Mutating a minibinder against an EthD domain-containing protein

The target is an EthD domain-containing protein from Sphingomonadales: MTVALVVCIKRRSGLSGQEFARYWREVHAPLIRDCGGFNRHLVSYTQYHLVEQDSPVARMFGVSGDYDGIAVLEFRSVTEMQQAFAEPAYLEHVRPDEPNFVDLEHGLCFITEPNKVI

The starting binder is: MKKKIRVYVNVFIPKKGGKVRVYIDVKRGSRVEAFSGEFDADDKEEREKVKEKIRKAVKNEEAAEKIFKALEEVAKEGKKKTLKIEFEE

All structures and binding effects here are inferred by computation rather than observed.

Would the binder bind better or worse with phenylalanine in place of Tyr8 and glutamine in place of Arg21?

Prediction: Much worse, with no reliable pose. In the baseline, the starting design, Tyr8 on strand 1 rests against the target's Leu91 and Glu92, and Arg21 on strand 2 forms a salt bridge with its Glu105. Losing the hydroxyl, the charge or both could be responsible.

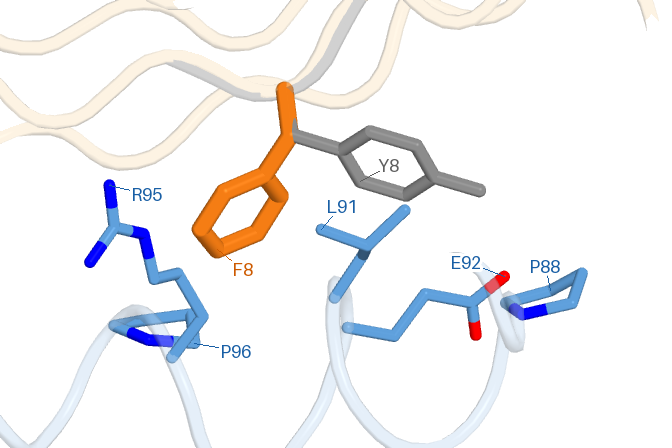
Phenylalanine in place of Tyr8, overlaid on the baseline pose near target Leu91 and Glu92, with the old side chain gray, the new one orange and target residues blue. Each close-up shows one of several predicted models, with close polar atoms joined by dashes; only those that persist from model to model count as bonds in the text.

Does glutamine in place of both Pro14 and Lys80 weaken the interaction with the target?

Prediction: Yes, greatly, and the pose becomes uncertain. Both are loop residues: Pro14 makes a backbone hydrogen bond to the target's Arg12, and Lys80 hydrogen-bonds to its Asn100 and Pro96 backbone. The mutations may loosen one loop and weaken the other's hold.

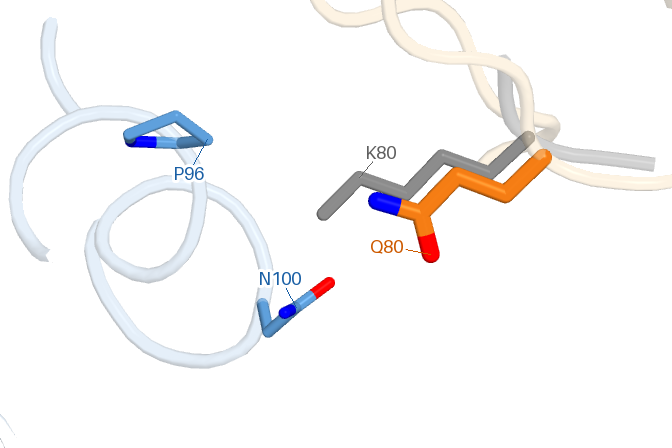
Glutamine in place of Lys80, near target Pro96 and Asn100.

What is the effect on binding of asparagine in place of Asp25 and glycine in place of Lys84?

Prediction: Strongly unfavourable, leaving no dependable pose. Asp25 on strand 2 pairs with the target's Arg95, and Lys84 on strand 4 with its Glu92. Neutral replacements cannot form these salt bridges, and glycine may also destabilise the strand.

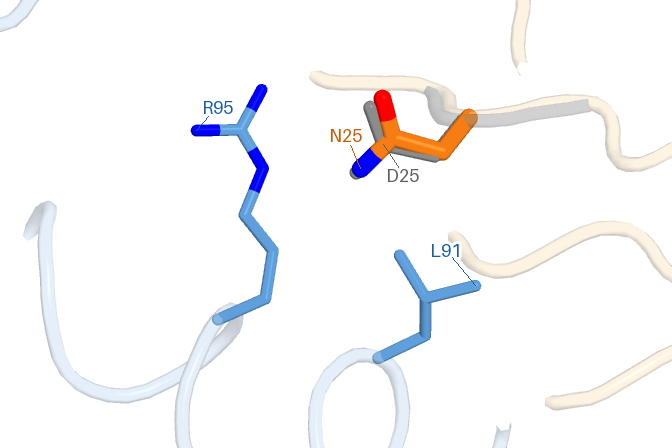
Asparagine in place of Asp25, overlaid on the baseline pose near target Leu91 and Arg95.

Do tyrosine in place of Phe12 and methionine in place of Tyr23 reduce binding?

Prediction: No, they increase it greatly, and this mutant becomes the baseline. On strand 1, Tyr12 keeps phenylalanine's contact with the target's Pro99. On strand 2, Met23 gives up a hydrogen bond to the target's Glu105 but adds Arg95 to its contacts with Pro99 and Leu104. Flexible methionine may fit this largely nonpolar patch better, though either mutation could contribute. The binder's Thr82 also gains contact with target Pro96, while its Glu38 now lies near the like-charged Glu105.

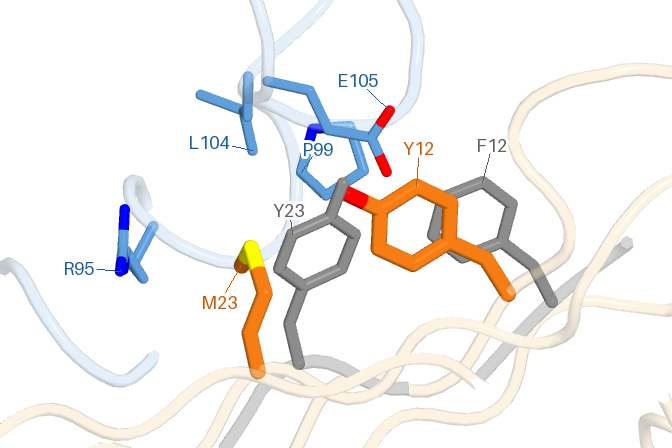
Methionine in place of Tyr23 and tyrosine in place of Phe12, near target Arg95, Pro99, Leu104 and Glu105.

Are alanine in place of Lys15 and leucine in place of Lys27 predicted to strengthen or weaken binding?

Prediction: To weaken it greatly. Loop residue Lys15 lies against the target's Ser13, which alanine only grazes. On strand 2, Leu27 trades lysine's Pro88 contact and hydrogen bond to the Ala86 backbone for nonpolar contacts with the target's Ala86 and Leu91. Either loss might matter.

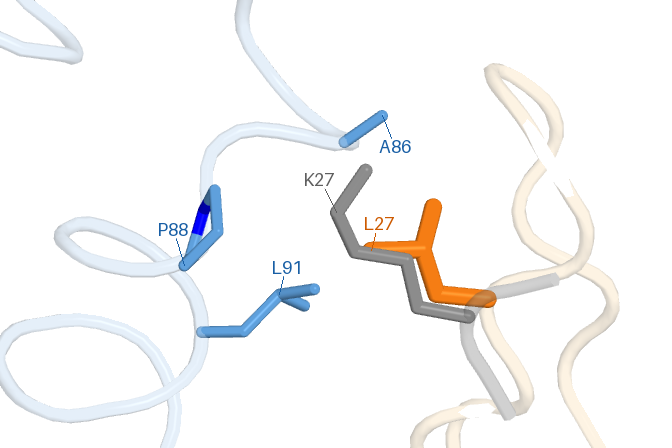
Leucine in place of Lys27, near target Ala86, Pro88 and Leu91.

Do glycine in place of Met1 and leucine in place of Lys27 give a gain of affinity?

Prediction: No, affinity is about unchanged, and the baseline stays. Position 1 has no lasting target contact either way. Leu27 here touches the target's Ala86, Pro88 and Leu91, perhaps offsetting the lost hydrogen bond. Leucine thus seems tolerable, which casts suspicion on Ala15 in the previous mutant.

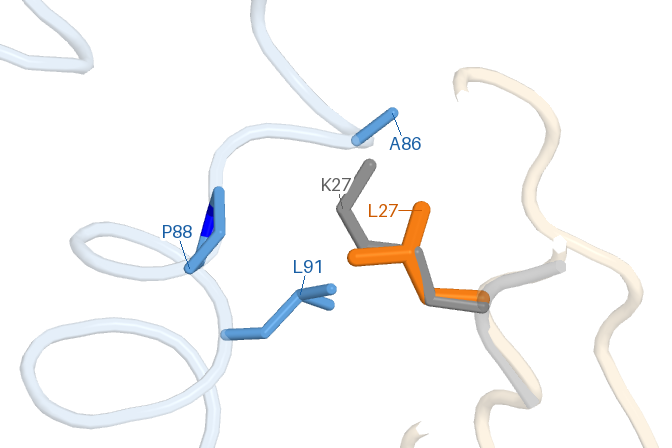
Leucine in place of Lys27, beside target Ala86, Pro88 and Leu91.

Would binding be better or worse with methionine in place of Asp25 and alanine in place of Ser30?

Prediction: Much worse, with no trustworthy pose. Loop residue Ser30 only brushes the target's Ala86, so the likelier cause is that methionine cannot replace Asp25's salt bridge to the target's Arg95.

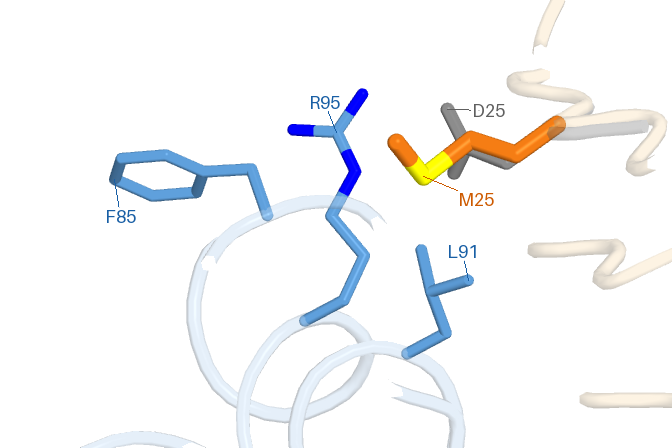
Methionine in place of Asp25, overlaid on the baseline pose near target Phe85, Leu91 and Arg95.

Do glutamate in place of Asp25 and lysine in place of Glu38 weaken the interaction?

Prediction: Yes, severely, and no pose is convincing. Lysine at position 38, on strand 3, should relieve repulsion from the target's Glu105, and glutamate keeps the charge facing its Arg95. Glutamate's extra length may be a poor fit, though the lysine could also be responsible.

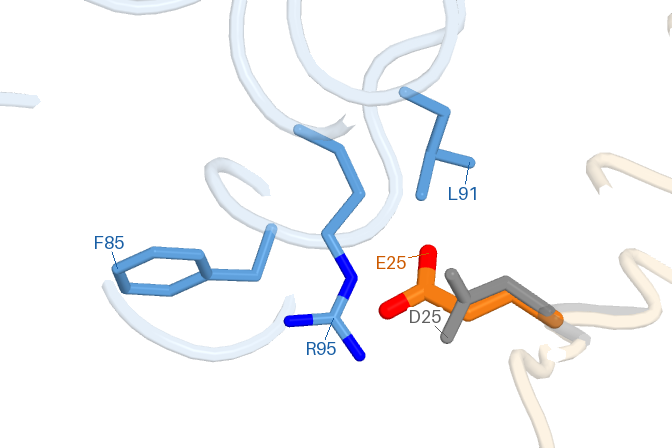
Glutamate in place of Asp25, overlaid on the baseline pose near target Leu91 and Arg95.

What is the effect of alanine in place of Arg6 and serine in place of Thr82?

Prediction: Favourable: binding improves, and this mutant becomes the baseline. On strand 1, Ala6 loses arginine's faint contact with the target's Pro88. On strand 4, Ser82 only skims the target's Pro96, where threonine sat against it. These reduced contacts do not explain the gain.

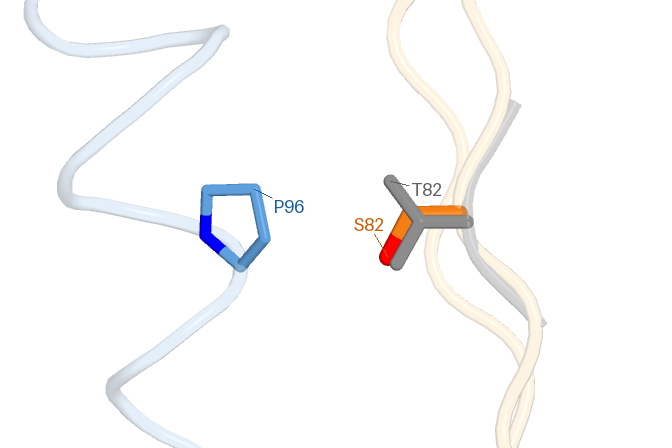
Serine in place of Thr82, near target Pro96.

Do arginine in place of Lys16 and glycine in place of Lys59 reduce binding?

Prediction: No, binding holds, and the baseline is kept. Neither loop position has a persistent target contact before or after, which probably explains the tolerance.

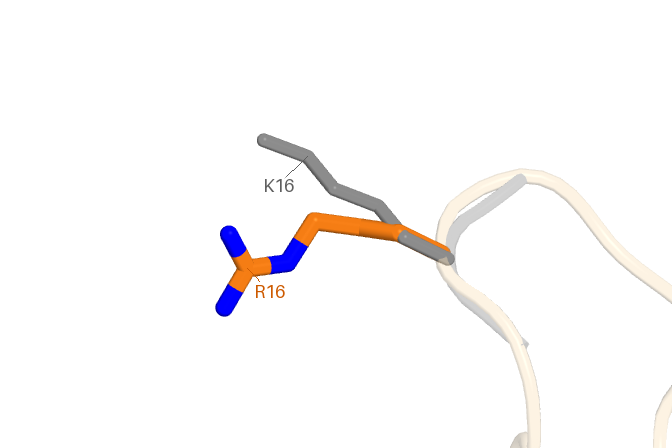
Arginine in place of Lys16, with no target residue close enough to show.

Is threonine in place of both Asn10 and Gly17 predicted to strengthen or weaken binding?

Prediction: To weaken it. Asn10 on strand 1 sits against the target's Pro96, whereas branched threonine only grazes Pro96 and Pro99. Loop position 17 stays clear of the target. The binder's Lys16 gains a backbone hydrogen bond to target Ser13, and Ser82 settles onto Pro96, but Lys84 loses packing against Glu92. A poorer fit around the prolines may contribute.

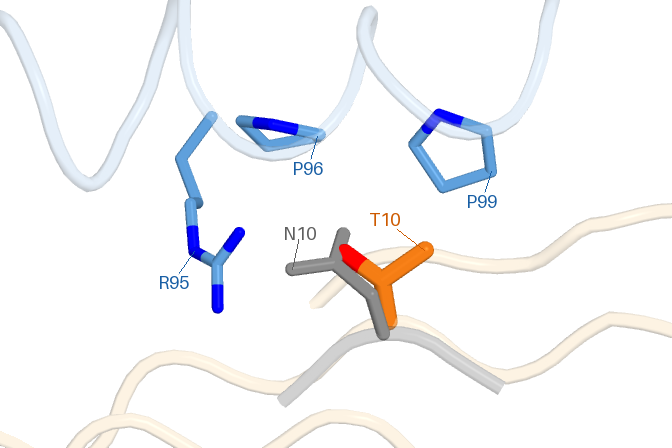
Threonine in place of Asn10, near target Arg95, Pro96 and Pro99.

Do leucine in place of Asn10 and proline in place of Lys27 give a gain of affinity?

Prediction: No, affinity falls. Leu10 reaches the target's Arg95 and Pro99 as well as Pro96, but the binder's Met23 loses Arg95 and Pro99, suggesting competition for one surface. Pro27 touches the target's Leu91 instead of Pro88 and may distort strand 2.

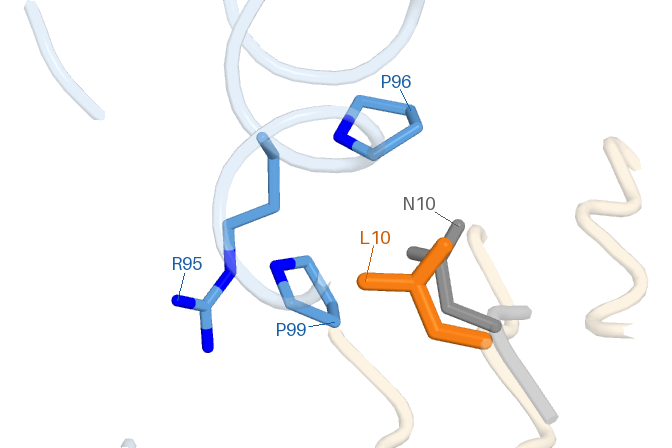
Leucine in place of Asn10, near target Arg95, Pro96 and Pro99.

Would binding be better or worse with isoleucine in place of Lys80 and methionine in place of Ser82?

Prediction: Much worse. Met82 makes fuller contact with the target's Pro96, but Ile80 only brushes its Asn100 and has no side-chain donor for the Pro96 backbone. That lost hydrogen bond is a plausible cause.

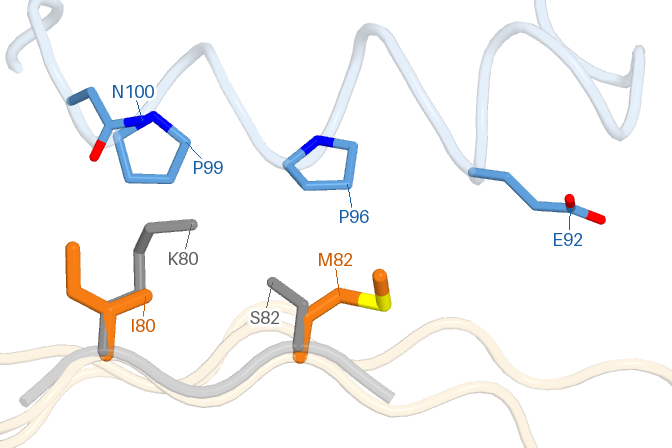
Isoleucine in place of Lys80 and methionine in place of Ser82, near target Pro96, Pro99 and Asn100.

Do leucine in place of Arg21 and lysine in place of Glu38 weaken the interaction?

Prediction: No, it is essentially unaffected, and the baseline stands. Leu21 still touches the target's Glu105, while Lys38 takes over the salt bridge, apparently compensating. The binder's Ile13 gains a backbone hydrogen bond to target Arg12, and Met23 loses contact with Arg95 and Pro99. Tolerance of Lys38 here points to Glu25 as the earlier problem.

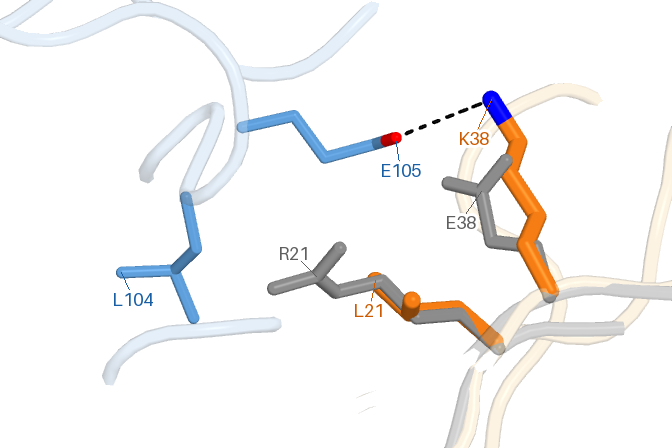
Leucine in place of Arg21 and lysine in place of Glu38, near target Leu104 and Glu105.

What is the effect of leucine in place of Pro14 and methionine in place of Asp25?

Prediction: Strongly unfavourable, with the pose unresolved. In this baseline, Pro14 only skims the target's Arg12, Ser13 and Glu105, though it may shape its loop. Losing the salt bridge to the target's Arg95 is again the likelier cause.

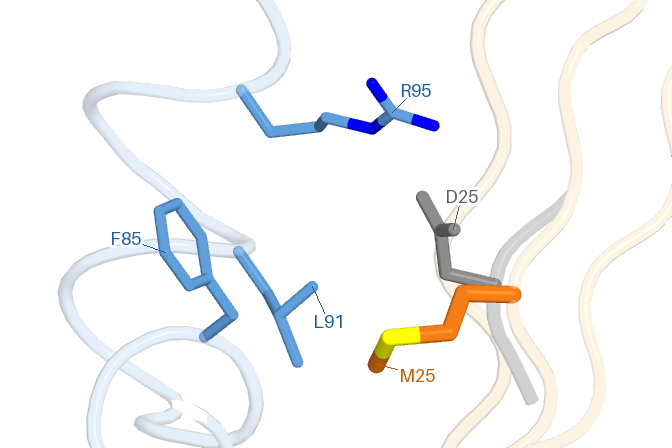
Methionine in place of Asp25, overlaid on the baseline pose beside target Leu91 and Arg95.

Do aspartate in place of Asn10 and serine in place of Val32 reduce binding?

Prediction: Yes, sharply, and no reliable pose emerges. Aspartate brings a charge to the position facing the target's nonpolar Pro96, while serine removes the hydrophobic side chain that strand 3 rests on its Ala86. Either could be costly.

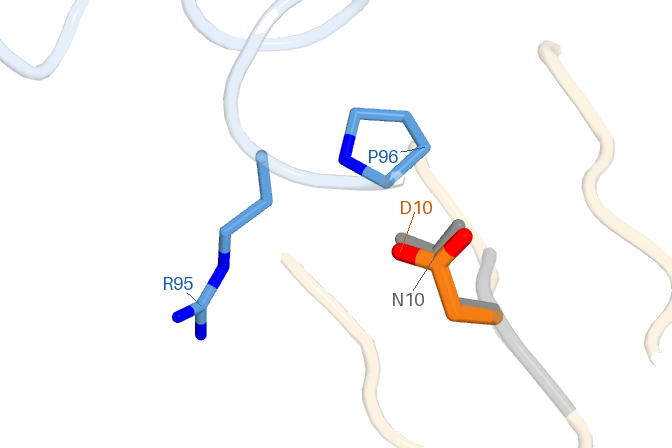
Aspartate in place of Asn10, overlaid on the baseline pose near target Arg95 and Pro96.

Are tyrosine in place of Lys15 and phenylalanine in place of Lys80 predicted to strengthen or weaken binding?

Prediction: To weaken it. Tyr15 makes fuller contact with the target's Ser13, the binder's Pro14 hydrogen-bonds through the backbone to Arg12, and Phe80 lies against Pro96 and Pro99. These gains seem not to repay the loss of Lys80's hydrogen bond, along with the packing of the binder's Lys27 and Lys84 against Pro88 and Glu92.

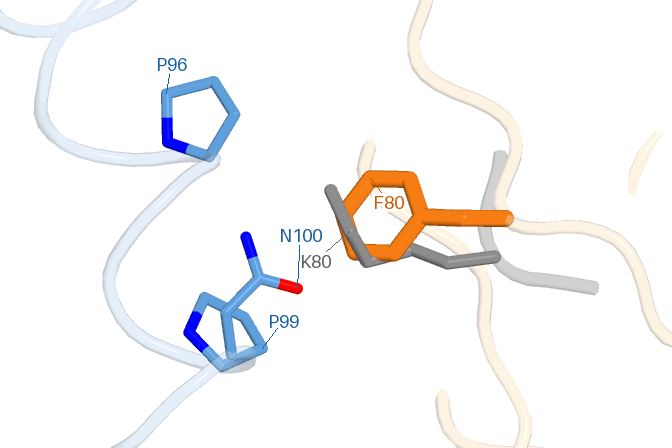
Phenylalanine in place of Lys80, near target Pro96, Pro99 and Asn100.

Do threonine in place of Val32 and aspartate in place of Glu38 give a gain of affinity?

Prediction: No, affinity drops. Thr32 still touches the target's Ala86, and Asp38 still puts a negative charge near its Glu105, so the contacts offer no clear explanation. Threonine's hydroxyl may suit the alanine less well than valine's methyl does.

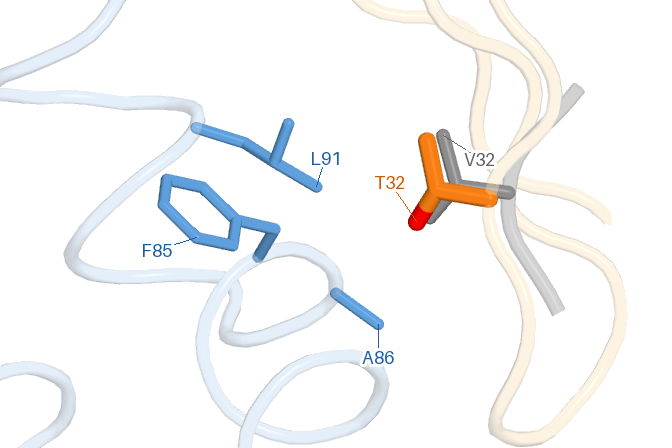
Threonine in place of Val32, near target Phe85, Ala86 and Leu91.

Would binding be better or worse with phenylalanine in place of Asn10 and histidine in place of Glu38?

Prediction: Much worse. His38 removes the like charge but scarcely reaches the target's Glu105. Phe10 contacts the target's Pro99 instead of Pro96, and the binder's Lys80 switches its hydrogen bond from the Pro96 backbone to Asn100. The bulky ring may unsettle the fit around Pro96.

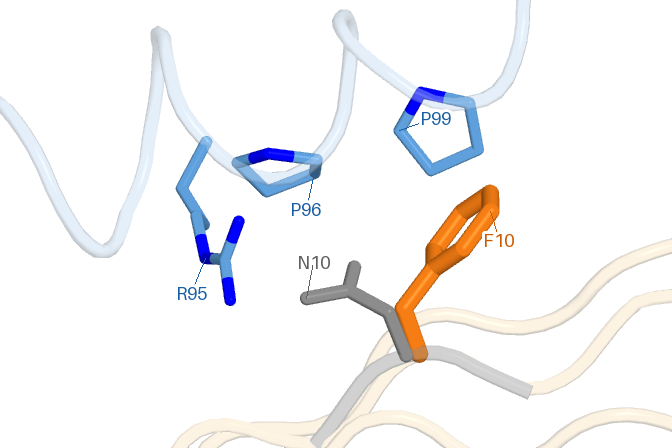
Phenylalanine in place of Asn10, near target Arg95, Pro96 and Pro99.

The best design overall carries Ala6, Tyr12, Met23 and Ser82, and is predicted to bind far better than the start, with a confidently modelled interface: MKKKIAVYVNVYIPKKGGKVRVMIDVKRGSRVEAFSGEFDADDKEEREKVKEKIRKAVKNEEAAEKIFKALEEVAKEGKKKSLKIEFEE

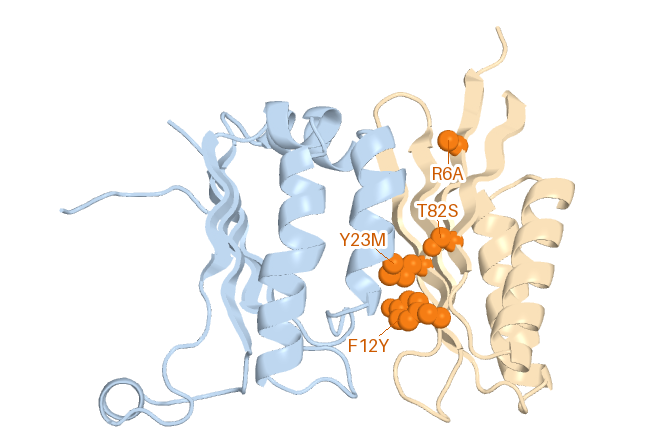
The final complex, with the target pale blue, the binder pale orange and side chains that differ from the start as orange spheres.

The predictions favour a binder sheet that covers the target's helical surface with nonpolar groups and matches its charges. Since mutations came in pairs, individual preferences remain inferences. On the binder, aromatic Tyr8 meets the target's Leu91 and Glu92, Tyr12 meets Pro99, flexible Met23 spans Arg95, Pro99 and Leu104, and hydrophobic Val32 covers Ala86. Binder position 27, by the target's Pro88, can accept lysine or leucine.

Among polar contacts, the predictions favour short, acidic Asp25 opposite the target's Arg95, Lys84 opposite its Glu92, and a positive partner for its Glu105, from either position 21 or 38. Around the target's Pro96, they favour compact, neutral Asn10 and a hydrogen bond from Lys80. They argue against replacing Asp25, even with glutamate, making position 32 more polar, or trading Asn10 and Lys80 for hydrophobic bulk: every such mutant is predicted to bind worse, even where it adds contacts.